The binder covers an exposed strand of deoxyribose-phosphate aldolase from Corynebacterium, together with the acidic loop that precedes it and a neighbouring patch of histidine and arginine side chains.

The target sequence is: MEEVRSQSAGQHRVLVSPHHVLAAEGAEHVIAVAGYPTGRHHSLVKAAEARLAVQSGAAEVWVAVDALLGDATSLLSELVTLREACPLPVRLGLILPEYPALPVVEYVRAAEQAGYQCLIETGSVVSDDEAPDTQLSIESL

The starting design, a minibinder of 87 residues, is: SSNYRFILEFDPKKKRFFLLQLKFDKEKGEYVVVSKIRQRPKGNLKEDAKRIIDEASILTKKEKERLRSLLYLVNENGGFTLEAERN

Backbone model:
Amino acid sequence: MEEVRSQSAGQHRVLVSPHHVLAAEGAEHVIAVAGYPTGRHHSLVKAAEARLAVQSGAAEVWVAVDALLGDATSLLSELVTLREACPLPVRLGLILPEYPALPVVEYVRAAEQAGYQCLIETGSVVSDDEAPDTQLSIESL
Amino acid sequence: SSNYRFILEFDPKKKRFFLLQLKFDKEKGEYVVVSKIRQRPKGNLKEDAKRIIDEASILTKKEKERLRSLLYLVNENGGFTLEAERN
């Protein structure tokens, strides 16, 4: 907790684990991750930690999903579960897996259908020249 | 103090907006990109730029106000760059 408070001091926006949201209250915009880094958590566990993070003051949640999930319907169902746990105006972002079993277009479609606001990548998942056909913003970490 | 620079750019060849956050790196003596957000245009570039500014969580109210005041520089027929600083 003390380390999180020190790192968030004087920052406008911070990204924290869901347990650390209160320690980051000095930032003007707190983003909590759910299921990060592996995404291999039960959807209801991710939903619960996301909901608690929002109740502690997070304005935005970034959702990690299991890269090995090969079923687009299950992906959409999970994203909807998180949307329902974190109603608007809470912003949701989908963290794109680097080496997904599903094509990237399926993640984009699911995020759009579930009412997410952005996509997040931690590598070169989406080419600047061949960005997916989406109106969602894409943030590169 | 933290010195950040924010650049909203439209690249007409890529048909993409880029919102860049740059931080001054004292060891290199130069600004380095620490965050990049990209988005394709939806329609009118000025309206798109305003929406991107209004929705960007990396921007404070002061930076949003500064970038909004520069919207008259938007070039509907080519590229443009808008810039704000945080001290």
């Amino acid at each position: 907790m003390e380390e999180v408070r020190s790192q968030s001091a004087g920052q406008h926006r911070v990204l924290v684990s869901p347990h650390h949201v209160l320690a980051a209250e000095g930032a003007e915009h707190v983003i909590a991750v759910a299921g990060y880094p592996t995404g291999r958590h039960h959807s209801l566990v991710k939903a619960a930690e996301a909901r608690l993070a929002v109740q502690s003051g997070a304005a935005e949640v970034w959702v990690a999903v299991d890269a090995l999930l090969g079923d687009a319907t299950s992906l959409l169902s999970e994203l909807v579960t998180l949307r329902e746990a974190c109603p608007l105006p809470v912003r949701l972002g989908l963290i794109l897996p680097e080496y997904p079993a599903l094509p990237v277009v399926e993640y984009v479609r699911a995020a759009e259908q579930a009412g997410y606001q952005c996509l997040i990548e931690t590598g070169s998942v989406v080419s600047d020249d061949e960005a997916p056909d989406t109106q969602l913003s894409i943030e590169s970490l | 103090s933290s010195n950040y620079r924010f650049i909203l750019e439209f690249d007409p060849k890529k048909k993409r907006f880029f919102l860049l956050q740059l931080k001054f790196d004292k060891e290199k003596g130069e600004y380095v990109v620490v965050s990049k957000i990209r988005q394709r245009p939806k329609g009118n570039l000025k309206e798109d730029a305003k929406r991107i500014i209004d929705e960007a969580s990396i921007l404070t109210k002061k930076e949003k106000e500064r970038l909004r005041s520069l919207l008259y520089l938007v070039n509907e027929n080519g590229g443009f760059t808008l810039e704000a600083e945080r001290n």

All structures here are modelled, and every statement about binding is a prediction drawn from them, not a measurement.

At the outset, the binder's third strand pairs with the target strand through backbone hydrogen bonds, from binder Lys36 to target Ser140 and from binder Arg38 to target Ile138. The binder loop from Ser57 to Thr60 lies against target His12, Arg13 and His29. Each variant is made from, and compared with, the parent sequence, meaning the best design up to that point.

The first variant changes binder serine 2 to threonine, at a loop position with no lasting target contact. Predicted affinity is essentially unchanged. The threonine likewise stays clear of the target, and serine is retained.

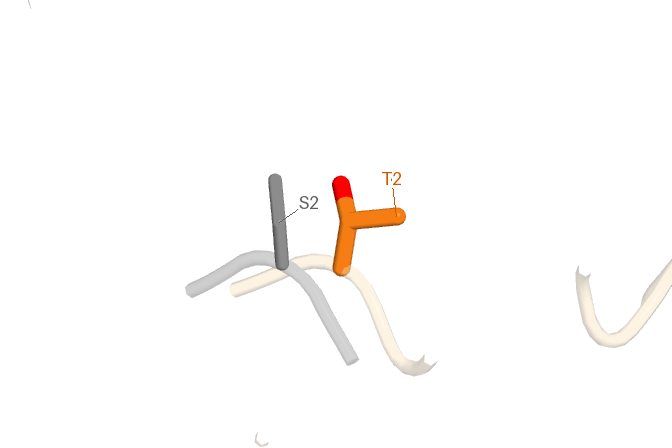
Serine 2 to threonine, with the old side chain in gray and the new in orange; target residues, blue in other close-ups, are too distant to appear. These views use one predicted model apiece and draw its polar contacts as dashes; the text follows the consensus of the predictions, so the two can differ.

Changing arginine 16 to alanine shortens a side chain on the binder's second strand that only grazes target Ala131. The variant is predicted to bind more tightly and becomes the parent sequence. Ala16 has no stable contact, but binder Lys14 gains a salt bridge to target Asp128, while binder Arg38 loses its bridge to target Glu121. Removing the long side chain may let its neighbours settle differently around the acidic loop.

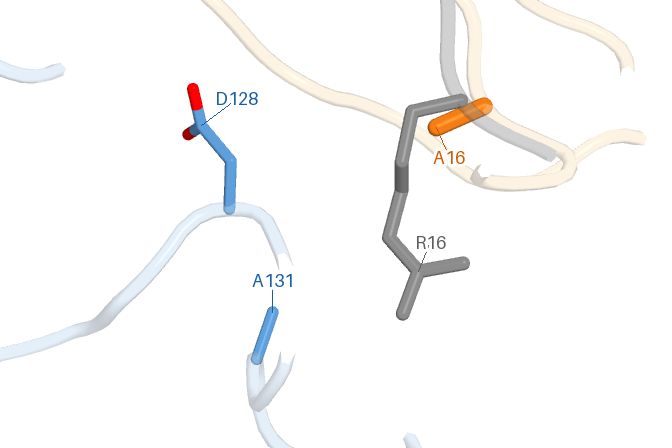
Arginine 16 to alanine, beside target Asp128 and Ala131.

Binder Arg38 now rests against target Asp128 and Ala131 and hydrogen bonds to the backbone of Ser127 and Asp128. Changing arginine 38 to leucine lowers predicted affinity. Leucine preserves the strand pairing and lies against target Asp128, Ala131 and Ile138, but its side chain cannot donate hydrogen bonds, which suggests that packing alone does not fully satisfy this site.

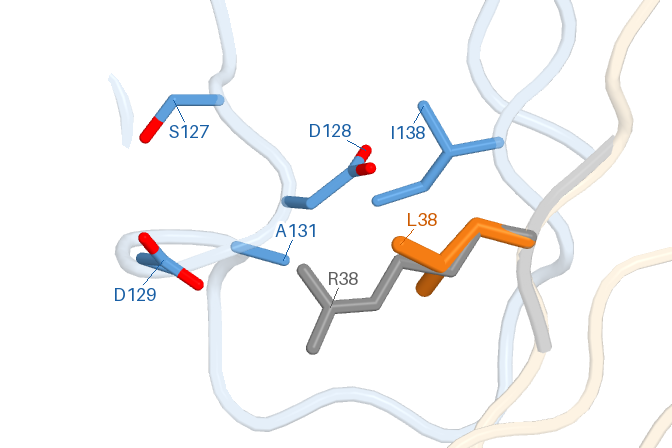
Arginine 38 to leucine, among target Ser127, Asp128, Ala131 and Ile138.

On the same binder strand, isoleucine 37 to lysine replaces a residue that leans on target Glu139. This variant is expected to be a far weaker binder, and it cannot be placed reliably on the target. Although lysine might seem to suit a glutamate, losing a hydrophobic side chain may unsettle the pairing strand; there are no contacts from which to confirm this.

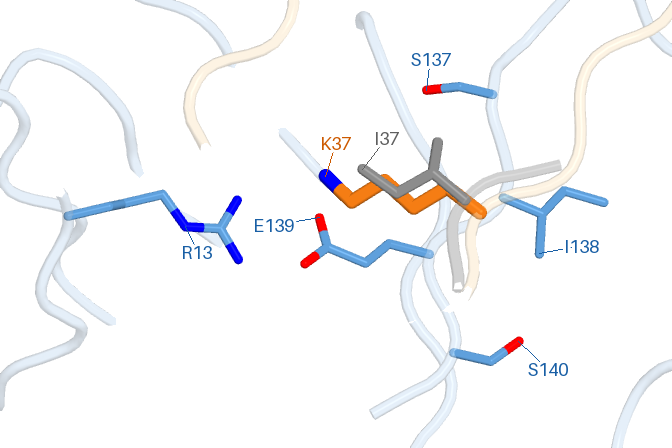
Isoleucine 37 to lysine, overlaid on the parent's pose near target Arg13, Ser137 and Glu139.

In the binder loop, isoleucine 58 to glutamate alters a side chain that sits against target Arg13. The change is expected to hurt. Glutamate still touches Arg13 but forms no salt bridge, and binder Ser57 loses its hydrogen bond to that arginine. The new charge probably pays a cost for leaving water without gaining a well-placed partner.

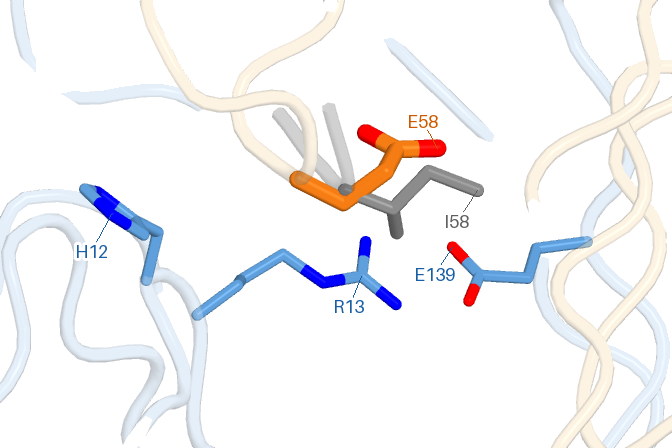
Isoleucine 58 to glutamate, with target His12, Arg13 and Glu139.

Arginine 38 to glutamate reverses the charge of the binder residue that reaches target Ser127, Asp128 and Ala131. Predicted affinity is much lower, and no dependable bound arrangement emerges. Repulsion is a likely cause, since target Glu121, Asp128 and Asp129 already make this region acidic.

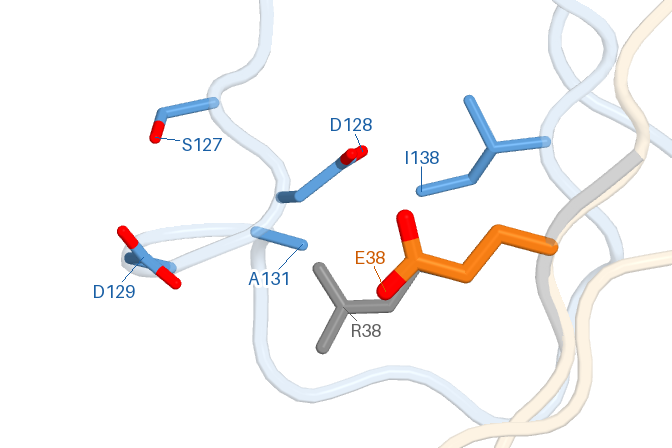
Arginine 38 to glutamate, overlaid on the parent's pose near target Ser127, Asp128 and Asp129.

Binder Lys36 forms a salt bridge with target Asp128 in addition to its backbone bond with Ser140. Changing lysine 36 to arginine leaves predicted binding about the same. Arginine keeps both interactions, so either positive side chain appears adequate, and the parent sequence keeps its lysine.

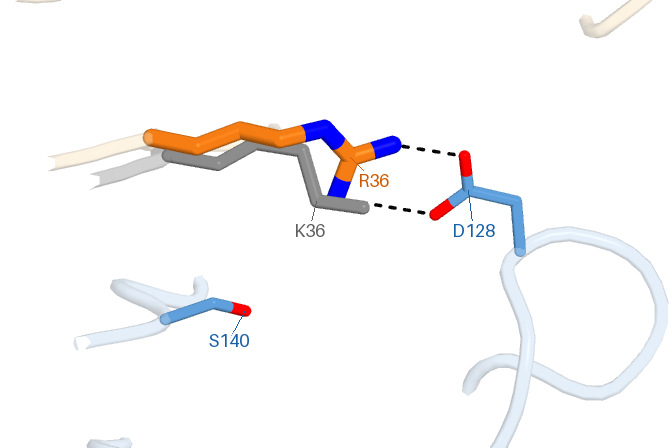
Lysine 36 to arginine, beside target Asp128 and Ser140.

Serine 57 to threonine adds a methyl group to a binder loop residue that hydrogen bonds to target His12 and Arg13 and touches His29. Predicted affinity is higher, and the change is carried forward. Threonine maintains those contacts and also reaches target Arg91. It plausibly fills a little more space while keeping the hydroxyl available for hydrogen bonding.

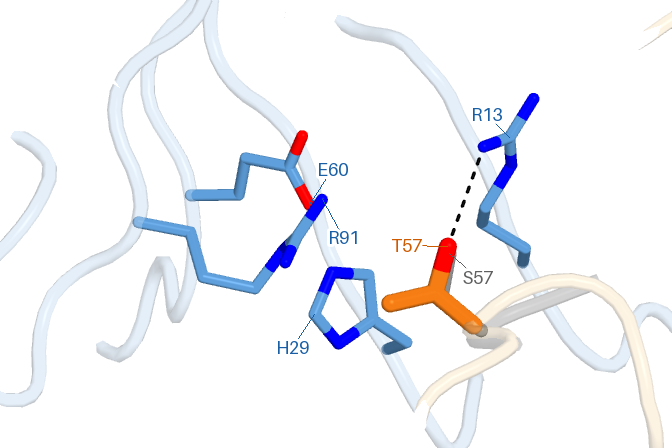
Serine 57 to threonine, with target Arg13, His29, Glu60 and Arg91.

At the end of the binder's pairing strand, glutamine 39 to serine trims a residue lying across target Ser137. The variant is predicted to bind more weakly. Serine scarcely reaches Ser137, and binder Arg40 no longer packs against target Asp133, so the longer side chain probably helps keep this end of the interface closed.

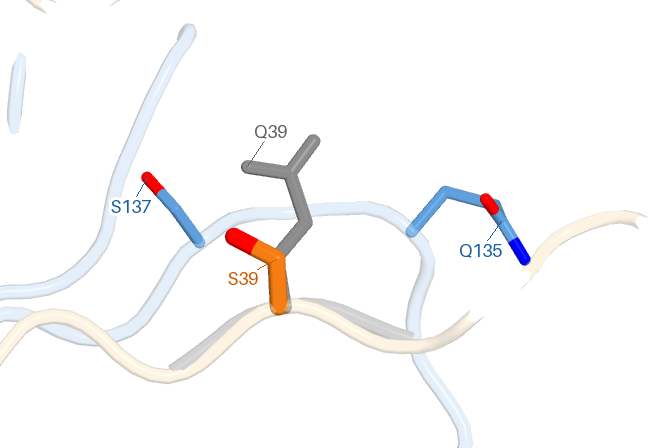
Glutamine 39 to serine, near target Gln135 and Ser137.

The next variant combines isoleucine 37 to arginine, arginine 38 to alanine and leucine 59 to asparagine. In the parent sequence, the first of these binder residues touches target Glu139, the second Asp128, Ala131 and Ile138, and the third, through its backbone, His12. The combination is expected to hurt greatly, and its position on the target is uncertain. Earlier results make positions 37 and 38 plausible causes, but the effects cannot be separated.

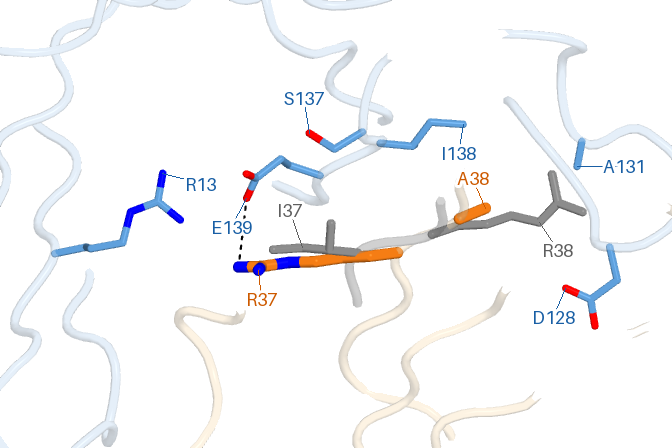
Arginine 38 to alanine and isoleucine 37 to arginine, with target Asp128, Ala131, Ile138 and Glu139.

Another combination changes serine 2 to aspartate, alanine 16 to leucine and arginine 38 to tyrosine. Of the old binder residues, only Arg38 consistently engages the target, at Asp128, Ala131 and Ile138. The variant is expected to be a stronger binder, and all three changes enter the parent sequence.

Binder Tyr38 keeps the strand pairing, lies against target Ser127, Asp128, Ala131 and Ile138, and hydrogen bonds to Glu121. Binder Leu16 meets target Asp128 and Ala131, binder Lys14 adds a salt bridge to target Asp129, and binder Asp2 has no lasting contact. Tyrosine offers both a broad surface and the hydrogen bond donor that leucine lacked at position 38. That may contribute, although no single change can be given the credit.

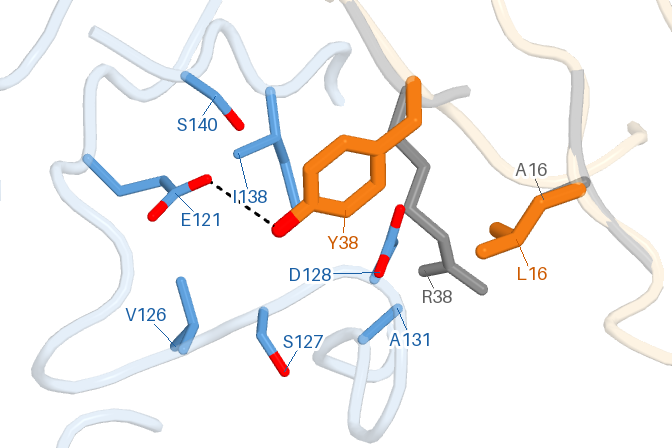
Arginine 38 to tyrosine and alanine 16 to leucine, with target Glu121, Ser127, Asp128, Ala131 and Ile138.

On the binder's fourth strand, arginine 86 to alanine removes a side chain that just brushes target His12. Predicted affinity is far lower. Alanine has no stable target contact, and elsewhere binder Ser35 loses its hydrogen bond to target Glu139, while binder Lys36 and Tyr38 lose some packing. The slight original contact does not explain so large an effect; an indirect role in the binder's shape or charge is possible.

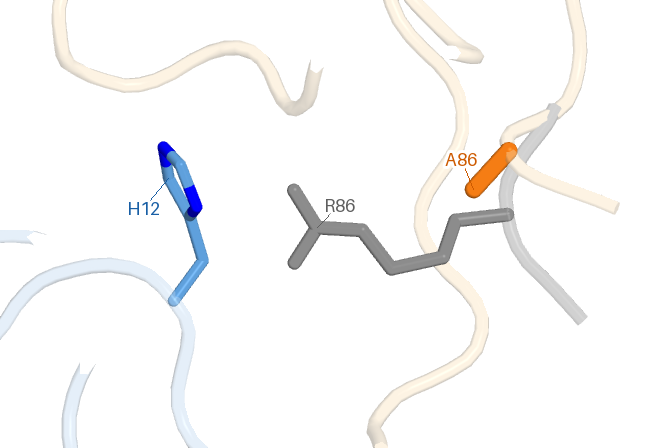
Arginine 86 to alanine, near target His12.

Serine 35 to arginine and isoleucine 37 to methionine, both at binder positions touching target Glu139, are combined with threonine 57 to serine, in the loop against target His12, Arg13, His29 and Arg91. This variant is predicted to bind much more weakly. Binder Arg35 forms a salt bridge with Glu139 but also approaches the positive Arg13, Met37 maintains the packing, and Ser57 gives up the contact with Arg91. Charge repulsion and the missing methyl group may both contribute.

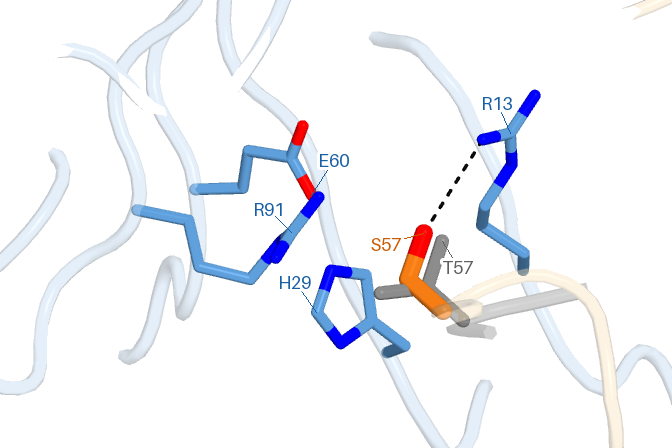
Threonine 57 to serine, with target Arg13, His29, Glu60 and Arg91.

Arginine 86 to isoleucine puts a branched hydrophobic residue at the binder position that skims target His12. Predicted affinity again falls sharply. Isoleucine makes no persistent contact, and the bond from binder Ser35 to target Glu139 again disappears. Since neither a small nor a bulkier nonpolar residue substitutes, arginine's charge or reach seems to matter, though the contacts do not show how.

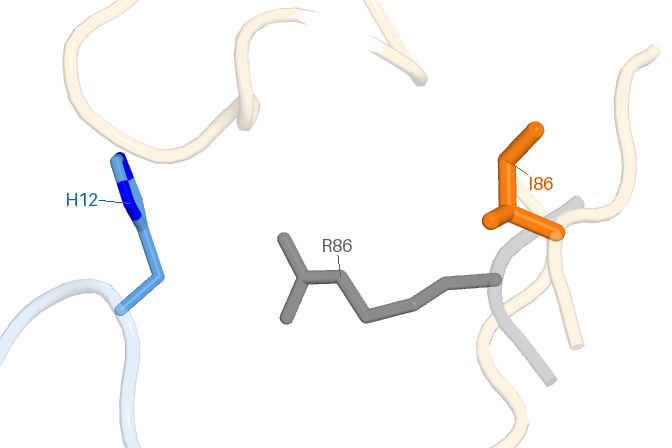
Arginine 86 to isoleucine, near target His12.

Isoleucine 37 to methionine is next made alone, where the binder rests on target Glu139. Predicted affinity is about the same, and isoleucine stays. Methionine keeps that contact, suggesting that another hydrophobic residue is acceptable here. The earlier combination containing it therefore probably suffers from its other changes.

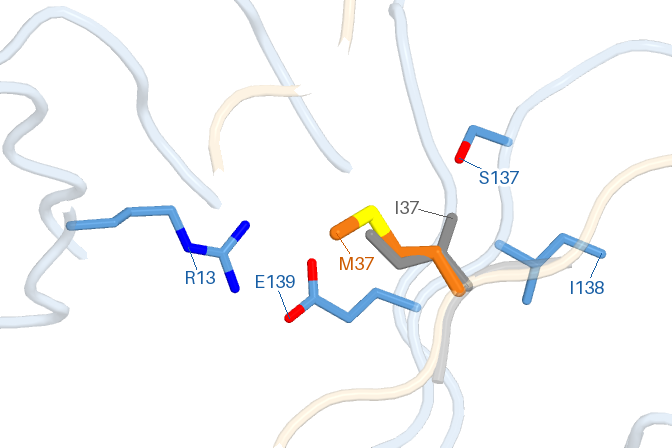
Isoleucine 37 to methionine, with target Arg13, Ser137, Ile138 and Glu139.

On the binder's first strand, tyrosine 4 to leucine replaces a residue in marginal contact with target Gln11. The change is expected to be neutral and is not adopted. Leucine has no lasting contact, consistent with a peripheral position. The bond from binder Ser35 to target Glu139 is lost here too, so its loss alone is unlikely to explain the results at position 86.

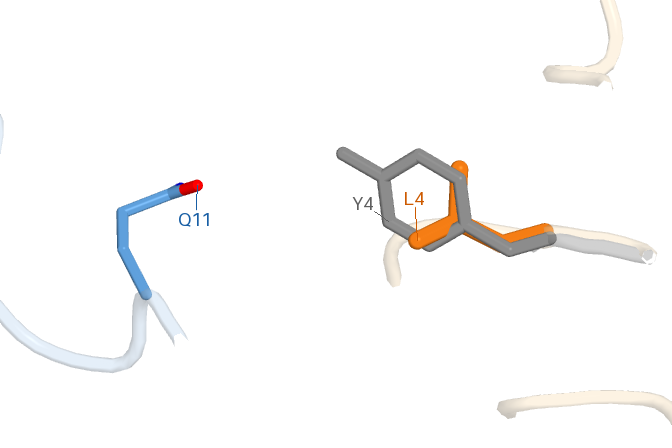
Tyrosine 4 to leucine, near target Gln11.

The best design overall carries serine 2 to aspartate, arginine 16 to leucine, arginine 38 to tyrosine and serine 57 to threonine. It is predicted to bind far more tightly than the starting design, and its interface is modelled with confidence.

Its sequence is: SDNYRFILEFDPKKKLFFLLQLKFDKEKGEYVVVSKIYQRPKGNLKEDAKRIIDEATILTKKEKERLRSLLYLVNENGGFTLEAERN

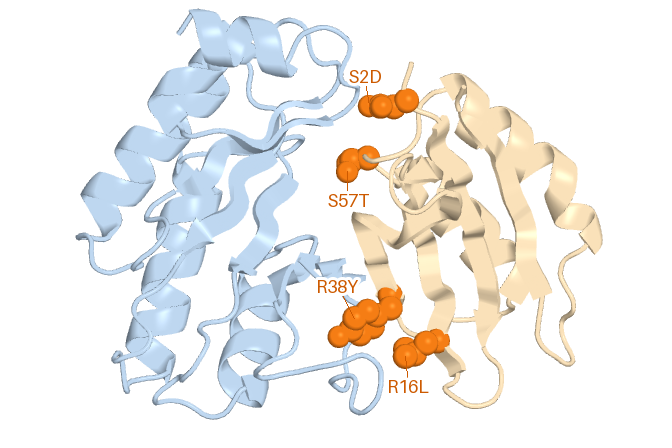
The final complex, with the target in pale blue, the binder in pale orange and the side chains that differ from the start as orange spheres.

Against this target, the predictions favor a binder strand whose positions 36 and 38 pair with the backbone of target Ser140 and Ile138. Along it, they favor a positive residue at 36, a hydrophobic isoleucine or methionine at 37, a large side chain able to pack and donate a hydrogen bond at 38, and glutamine over serine at 39. In the best design, binder Lys14 meets the charges of the acidic loop while Leu16 and Tyr38 cover its surface. At the histidine and arginine patch, the preferred binder residues are threonine at 57 and isoleucine at 58, and Arg86 is worth keeping despite its slight contact.

The predictions disfavor a negative or purely aliphatic side chain at 38, and nonpolar replacements at 86. They also caution against adding a charge merely because an opposite one lies nearby: lysine at 37, glutamate at 58 and the combination containing arginine at 35 are all expected to weaken binding.